The starting design was a nanobody modelled against a nucleoid-associated protein of the YbaB/EbfC family from Gammaproteobacteria. Every structure and binding effect described here was computed, and none was measured in a laboratory.

The target, possibly one domain of the protein: MKNIGDMMGLMKQAQKMKKEMSRIKKEISKSIIIASDSNQIITISVNGDYQVKKVTVNDDALKNMSTKQIENVVEEAFSNTIKQVKDMTNEKMKNLSDMGVPKDFNLPM

The starting nanobody: QVQLVESGGGLVQAGGSLRLSCAASGFTLSNGYLWWYRQAPGKEREWVAAISGASDDTWYADSVKGRFTISRDNAKNTVYLQMNSLKPEDTAVYYCNVQEFLSGGTSKFYWGQGTQVTVSA

Co-folded model of the target and the binder:
Amino acid sequence: MKNIGDMMGLMKQAQKMKKEMSRIKKEISKSIIIASDSNQIITISVNGDYQVKKVTVNDDALKNMSTKQIENVVEEAFSNTIKQVKDMTNEKMKNLSDMGVPKDFNLPM
Amino acid sequence: QVQLVESGGGLVQAGGSLRLSCAASGFTLSNGYLWWYRQAPGKEREWVAAISGASDDTWYADSVKGRFTISRDNAKNTVYLQMNSLKPEDTAVYYCNVQEFLSGGTSKFYWGQGTQVTVSA
């Protein structure tokens, strides 16, 4: 950045990036993820801000499980949910990568 | 092959109603979740509603709550979206989507071709 033209170009890029980041954050907040453990015993819905919207259970299956089995299913259901929110967030960040933002840049939430 | 065919789109005046249908083949409805998405020209695709294939659980985006109702008929392998009190902002291509849970806790998503809904002022 050695002259006024280069600096103005960088400022315009920064403004475009800020606008695009704001748009993507809004899209993420409006999105919903529905995920479960492998046997669909516990289902969790969350938005892109990790706000839990609903938890539902297969009541009959749950009643026949030991405490350890229940713990494993809960762990898997949450792990799958968190992973899917992260994957959705990364997919929506692709446009920022095209604008020169590193993919490991933390999106303000 | 999973195949999804939407129908029931069309032109309607504001305040009117439409019922969308999605006929699924190659997929058993009780194995996952069924969604309606929409995409207006120049906008990102957004979710509208979802229903469990196995239970009565439903989800609605805030913009459609109280106006749209998702339902299913497992005997016909078909998902419906009843759209009431339509507004011009509801104008979009509406897509049916099936979310299939796989072993290991991942999901696979199948998309239909879409049906156009146009709401005139």

Residues are numbered sequentially along each chain, not by an antibody scheme. The nanobody lay across the target's strands, with Y33 and W35 of CDR1 and W59 of CDR2 gathered around target I34. Y33 hydrogen-bonded to target T43, and W59 to target S45. In CDR3, Q99 bonded to the backbone of target I34, while F101 rested against target A35, S36 and Q40. The framework also took part, with E44 forming a salt bridge to target R23.

Each step mutated the parent, meaning the best design so far, and was compared with it. Mutations were carried forward only when they improved on it.

## Step 1: Three charges in CDR3

The predicted effect of S103D+G105R+S107R was strongly negative. In the parent, S103 had no stable contact, G105 grazed target N80 and Q84, and S107 grazed Q84. The variant could not be placed reliably on the target. New charges and the loss of a flexible glycine could have disturbed the loop, but no single mutation can be blamed.

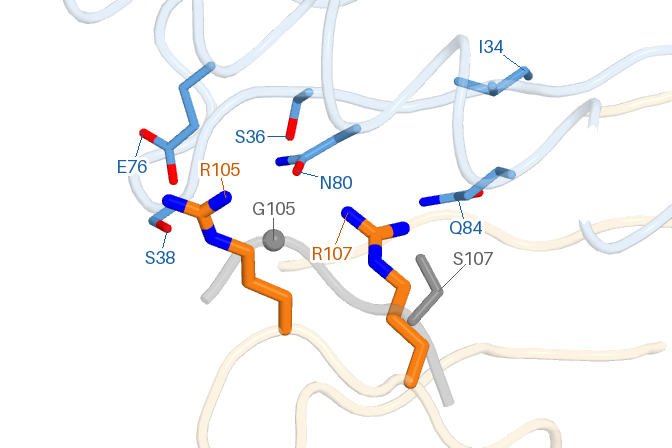
G105R and S107R laid onto the parent's pose near target N80 and Q84, with old side chains in gray, new ones in orange and target residues in blue. Here and below, any dashes link polar atoms that lie close in one sampled model; the text counts only contacts that most of the models share.

## Step 2: Aspartate at 109

F109D had a large negative predicted effect. This CDR3 phenylalanine made no lasting contact with the target, yet replacing it with a small acid left the binding position uncertain. The contacts do not explain the result.

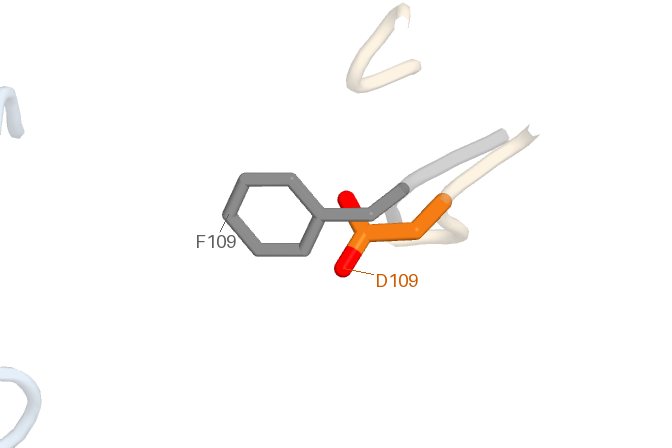
F109D laid onto the parent's pose, with no target residue close enough to draw.

## Step 3: Proline and arginine

For T58P+Q99R, the predicted effect was sharply negative. T58 in CDR2 had hydrogen-bonded through its backbone to target K54, and Q99 had bonded to the target's I34 backbone. The variant had no dependable placement. Proline restricts the backbone and lacks an amide hydrogen, while arginine is longer than glutamine and charged, so either could have upset the fit.

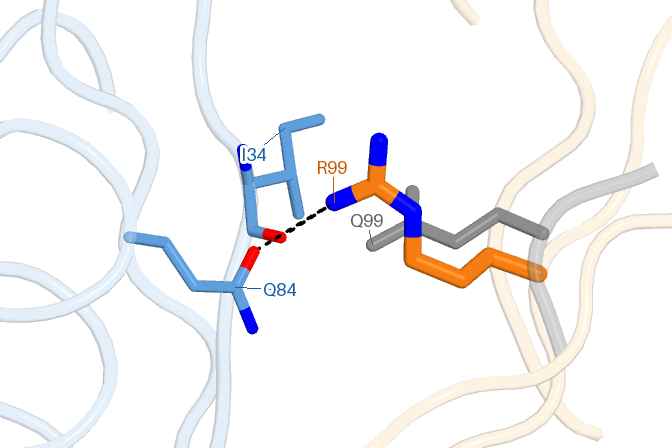
Q99R beside target I34 and Q84.

## Step 4: Leucine at 101

F101L had a positive predicted effect and became the parent. The phenylalanine in CDR3 had lain against target A35, S36 and Q40, whereas leucine kept only the Q40 contact. Leucine is also hydrophobic but has a branched shape, which may have let the loop settle differently. The contacts alone do not account for the gain.

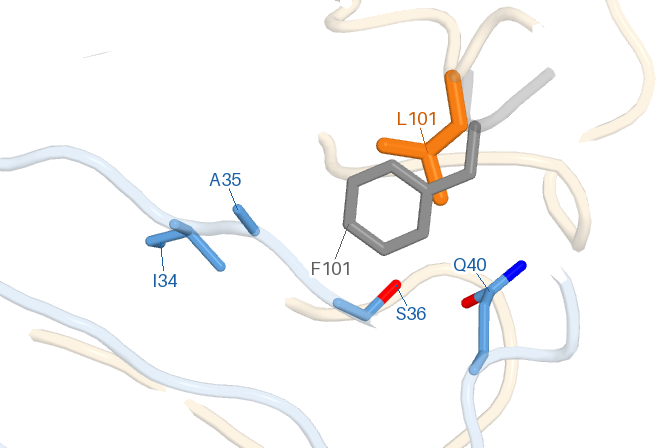
F101L with target I34, A35, S36 and Q40.

## Step 5: Tryptophan at 33

With Y33W, the predicted effect was negative by a wide margin. The CDR1 tyrosine had leaned on target I34 and T43 and hydrogen-bonded to the latter. With tryptophan, no reliable arrangement emerged. Its double ring may have been too broad for this spot on the strands.

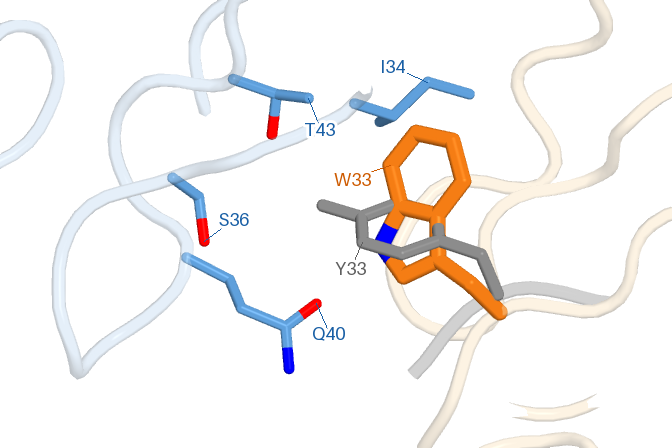
Y33W laid onto the parent's pose among target I34, S36, Q40 and T43.

## Step 6: Methionine at 33

Y33M gave a strongly negative predicted effect, and the nanobody's position again became uncertain. Methionine is slimmer than tyrosine, so excess bulk cannot be the whole story at 33. A flexible chain probably covered target I34 and T43 less well than a flat ring.

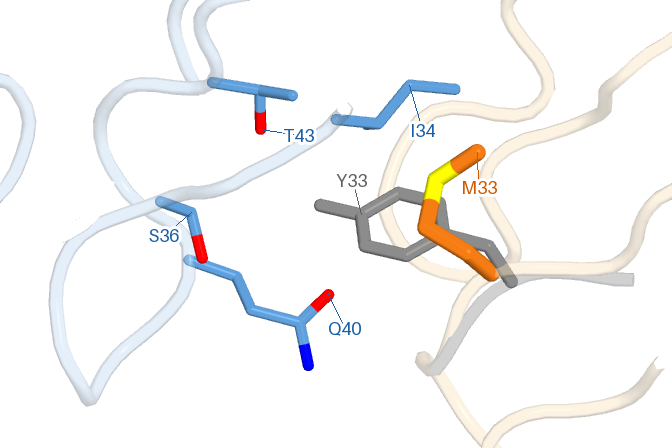
Y33M laid onto the parent's pose, with target I34, S36, Q40 and T43.

## Step 7: Positions 30 and 59

The predicted effect of S30H+W59S was heavily negative. The backbone of S30 in CDR1 had bonded to target Q40, and W59 had covered target I34, T43, S45 and K54 while bonding to S45. Neither replacement kept a stable contact.

The nanobody shifted, bringing its Q99 against target I32, I33 and I34 but breaking the bond from Y33 to target T43 and the salt bridge from E44 to target R23. Losing tryptophan's broad surface is a plausible cause, though this step did not isolate it.

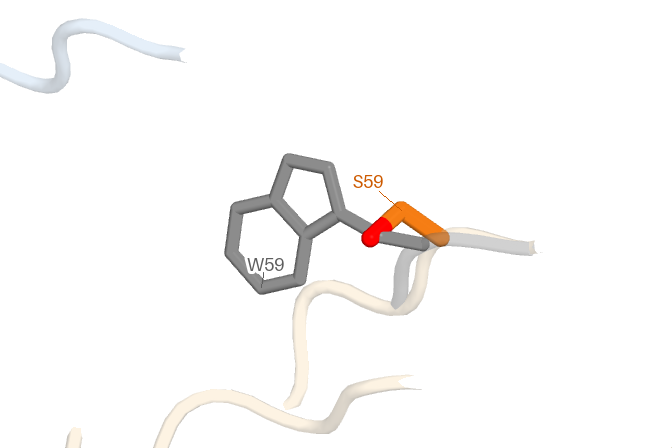
W59S with the earlier binder laid onto the new pose, and no target residue near enough to draw.

## Step 8: A mutation in each CDR

Y33E+D57K+G105Y produced a large negative predicted effect. In the parent, Y33 sat on target I34 and T43, D57 touched and bonded to target T56, and the G105 backbone bonded to target Q84. The variant could not be positioned with any certainty. An acid beside hydrophobic target I34 is a likely liability, but the charge reversal at 57 or the bulk at 105 could also have contributed.

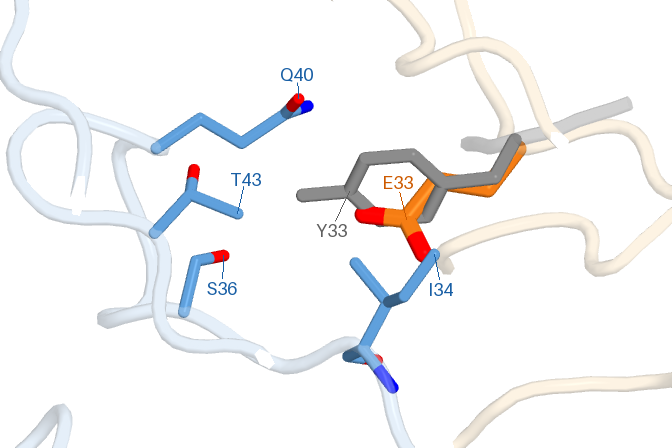
Y33E laid onto the parent's pose near target I34, S36, Q40 and T43.

## Step 9: Phenylalanine and arginine

The predicted effect of Y33F+S107R was positive, and both mutations were carried forward. Without the hydroxyl, F33 gave up the hydrogen bond to target T43, but its ring stayed against I34 and T43 and also reached Q40. In CDR3, R107 lay along target Q84, to which serine had hydrogen-bonded.

Elsewhere, Q99 lost its bond to the target's I34 backbone, and L101 came away from target Q40. Closer side-chain fit may have outweighed these losses, although the credit here belongs to the pair.

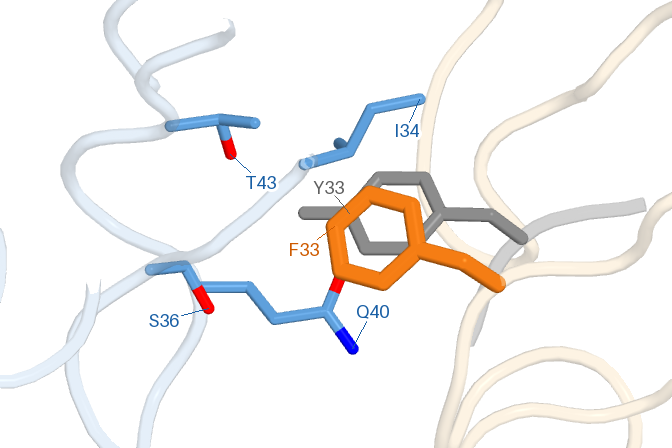
Y33F among target I34, S36, Q40 and T43.

## Step 10: Positions 101, 105 and 107

For L101F+G105E+R107N, the predicted effect was strongly negative. F101 pressed against target S36, D37 and S38, which leucine had only skimmed. However, E105 lost glycine's backbone bond to target Q84, and the shorter N107 hardly reached Q84. The bond from binder S30 to target Q40 also went. The added loop contact apparently did not make up for a looser hold on the helix.

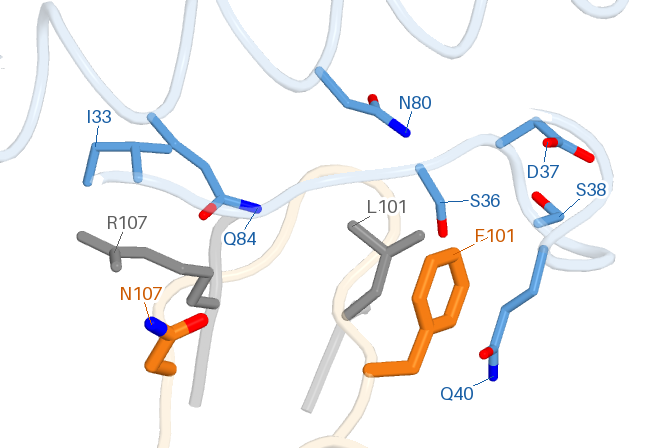
L101F and R107N with target S36, D37, S38, N80 and Q84.

## Step 11: Leucine at 55

S55L was about neutral in its predicted effect and was not kept. The CDR2 serine had no regular partner, while leucine reached target N58. A hydrophobic side chain probably gains little from meeting a polar residue at the edge of the site.

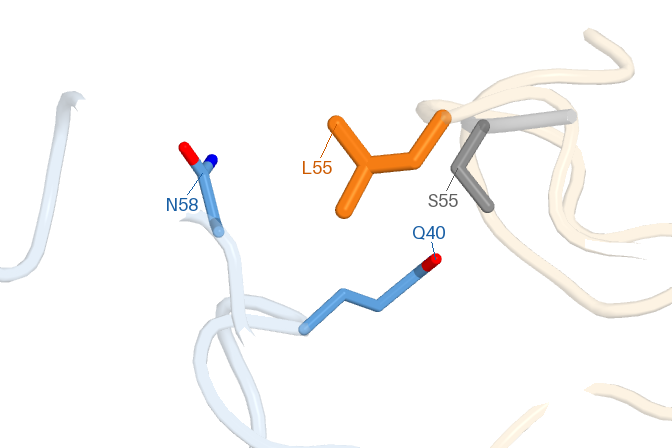
S55L near target Q40 and N58.

## Step 12: Positions 100, 101 and 109

E100Q+L101Y+F109D had a positive predicted effect, and all three mutations entered the parent. Where leucine had made only glancing contacts, Y101 nestled against target I34, A35, N80 and Q84 and hydrogen-bonded to the I34 backbone. A ring with a polar tip suits this junction of strand and helix, since it can both fill space and meet a backbone group.

Binder N31 gained a backbone bond to target Q40, E44 a salt bridge to target K92, and W59 a contact with target I32, while G105 lost its bond to target Q84. Positions 100 and 109 had no stable target contact before or after. Y101 is therefore the most visible explanation, but it was not tested alone. F109D, so costly by itself in step 2, was accommodated in this setting.

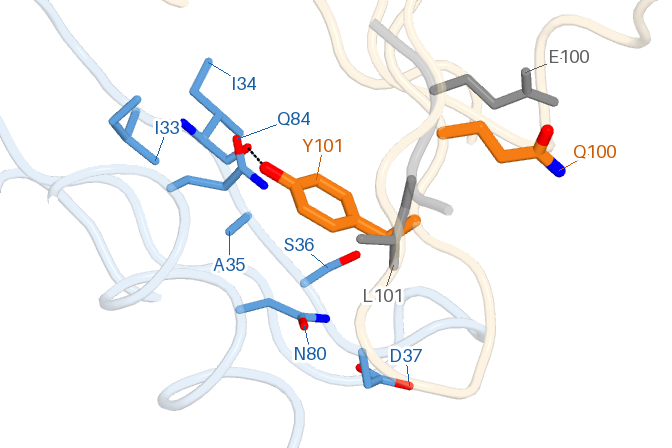
L101Y and E100Q with target I34, A35, N80 and Q84.

## Step 13: Asparagine at 102

The predicted effect of L102N was steeply negative. The CDR3 leucine had only brushed target S38 and E76, yet the polar replacement left the complex without a dependable arrangement. Such faint contacts explain little, though leucine may have helped shape the loop next to Y101.

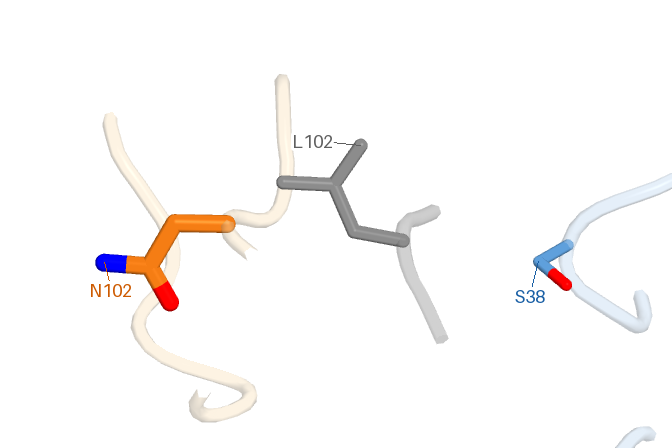
L102N laid onto the parent's pose beside target S38.

## Step 14: Positions 32 and 54

G32R+A54Q brought a large negative predicted effect. Binder G32 in CDR1 and A54 in CDR2 had both just reached target Q40, and the variant could not be placed reliably. Long side chains may have crowded a spot where small residues let the target's loop come close.

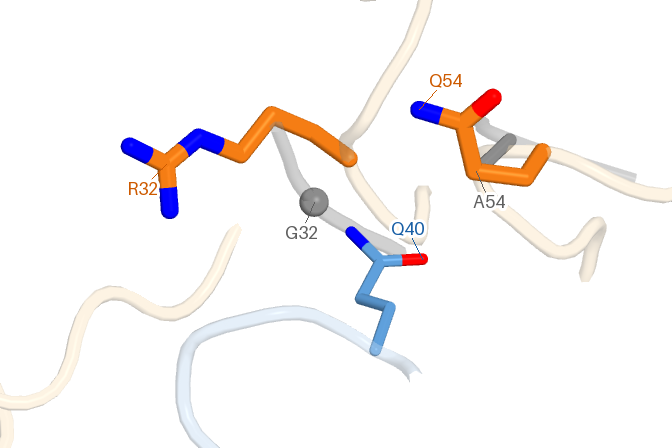
A54Q and G32R laid onto the parent's pose around target Q40.

## Step 15: Two mutations in CDR1

With N31T+F33H, the predicted effect was negative. T31 preserved the backbone bond to target Q40. H33 stayed on target I34 and T43 and bonded to S36, but lacked phenylalanine's close fit against S36 and Q40.

In CDR2, A54 gained contact with target Q40, D57 leaned on target K54 instead of T56, and W59 left target T43. The bridge from E44 to target K92 was also lost. A smaller, more polar ring may suit position 33 less well, though N31T could share the blame.

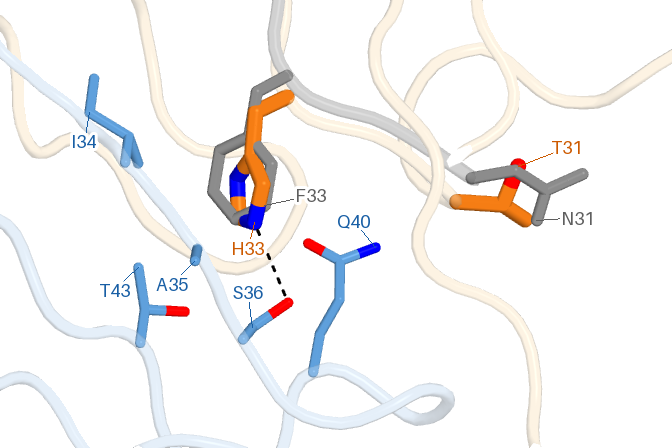
F33H and N31T with target I34, S36, Q40 and T43.

## Step 16: Positions 33, 101 and 107

The predicted effect was strongly negative for F33Y+Y101M+R107S. Y33 regained its bond to target T43 but lost the ring's contacts with S36 and Q40. M101 still touched target A35 and Q84, but not I34 or N80, and had no hydroxyl for the backbone bond. S107 only skimmed target Q84, which arginine had both lain along and bonded to.

Binder Q99 found a bond to target Q84 and W47 met target S31, while S30 lost target Q40 and W59 lost target I32. Each mutation gave something up, so the cost may have been shared.

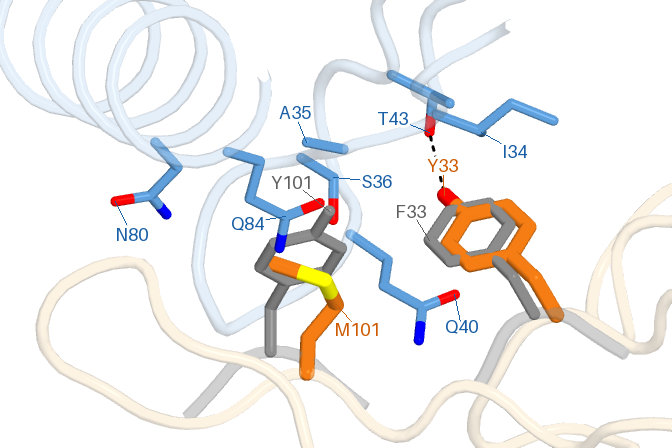
Y101M and F33Y with target I34, A35, Q40, T43, N80 and Q84.

## Step 17: Alanine and leucine

W35A+S103L had a heavily negative predicted effect. W35 in CDR1 had covered target I32 and I34, which alanine no longer reached. L103 lost even serine's faint contact with target S38 and E76. Binder S30, N31 and F33 all lost their hold on target Q40. Uncovering the isoleucines is the likelier cause, though the mutations were not separated.

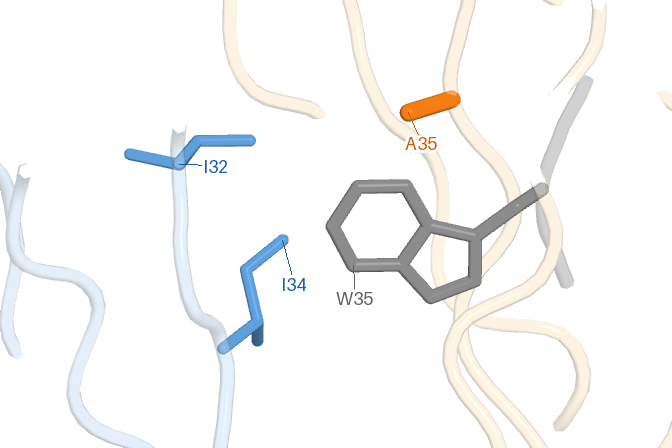
W35A beside target I32 and I34.

## Step 18: Glutamine at 59

For W59Q, the predicted effect was large and negative. Glutamine kept the hydrogen bond to target S45 and the contacts with I34 and K54, but no longer lay against I32, T43 or S45. Since the bond survived, this single mutation suggests that much of tryptophan's value lay in its broad coverage of the strands.

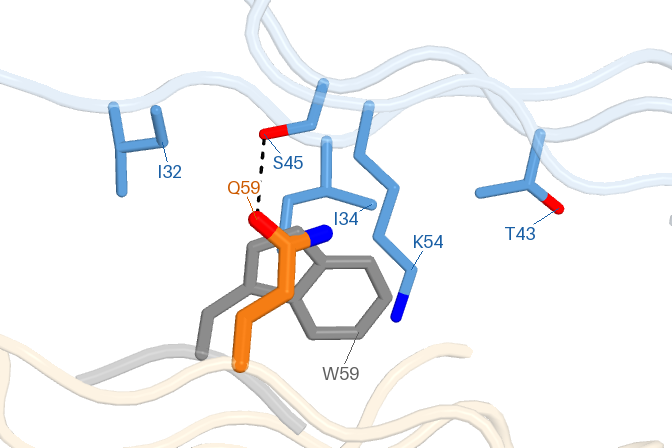
W59Q with target I32, I34, T43, S45 and K54.

## Step 19: Tyrosine at 33

F33Y alone gave a strongly negative predicted effect. Tyrosine stayed on target I34 and T43 but lost S36 and Q40, and this time made no hydrogen bond to T43. Binder E44 also lost its bridge to target K92. The hydroxyl probably kept the ring from seating as closely. In this background, the preference for phenylalanine can be assigned to position 33 itself.

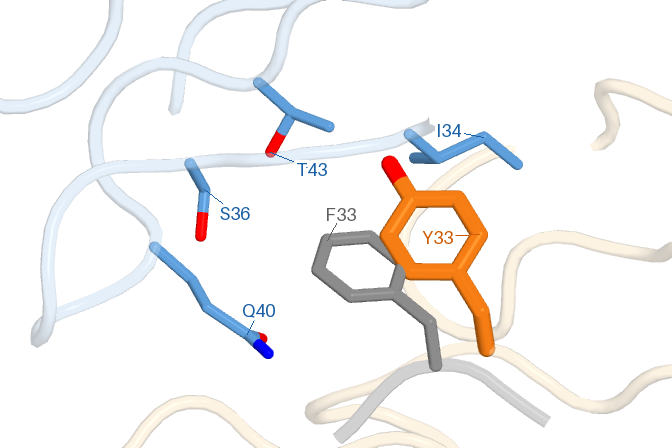
F33Y alongside target I34, S36, Q40 and T43.

## What this target wants

The best design came from step 12 and differed from the start by Y33F+E100Q+F101Y+S107R+F109D. The overall predicted effect was strongly positive, and its interface was modelled with confidence.

The final nanobody: QVQLVESGGGLVQAGGSLRLSCAASGFTLSNGFLWWYRQAPGKEREWVAAISGASDDTWYADSVKGRFTISRDNAKNTVYLQMNSLKPEDTAVYYCNVQQYLSGGTRKDYWGQGTQVTVSA

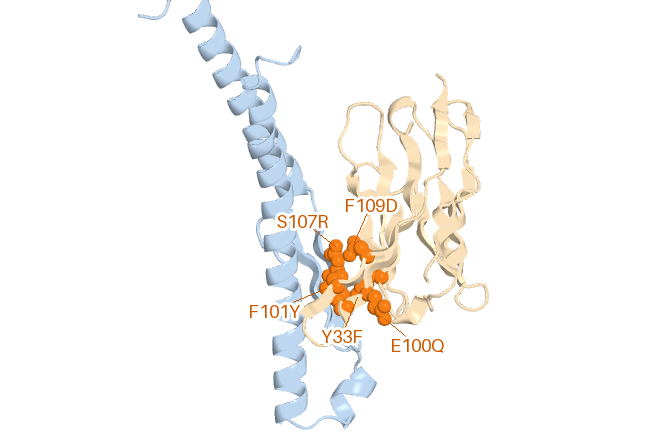
The final complex, with the target in pale blue, the binder in pale orange and side chains that differ from the start as orange spheres.

Above all, the predictions favor aromatic cover for target I32, I34 and their neighbors on the strands. That means phenylalanine at binder position 33 and tryptophan at 59, the best-supported choices, along with the tryptophans at 35 and 47. Toward the helix, they favor tyrosine at 101, reaching the target's I34 backbone, N80 and Q84, and a long arginine at 107 against Q84. Both of those arrived together with other mutations.

Polar contacts surround this core. In the final model, the backbones of binder S30 and N31 held target Q40, D57 bonded to target T56, the T58 backbone bonded to target K54, and W47 bonded to the target's K30 backbone. Binder E44 paired with target R23 and K92, despite the like charge of target E27 nearby.

The predictions argue against shrinking the tryptophans, making position 33 bulkier, more flexible or more polar, and swapping L102 for asparagine. More tentatively, they favor keeping binder positions 32 and 54 small. Around target I34, they do not favor giving up the close fit of a ring for the sake of a hydrogen bond.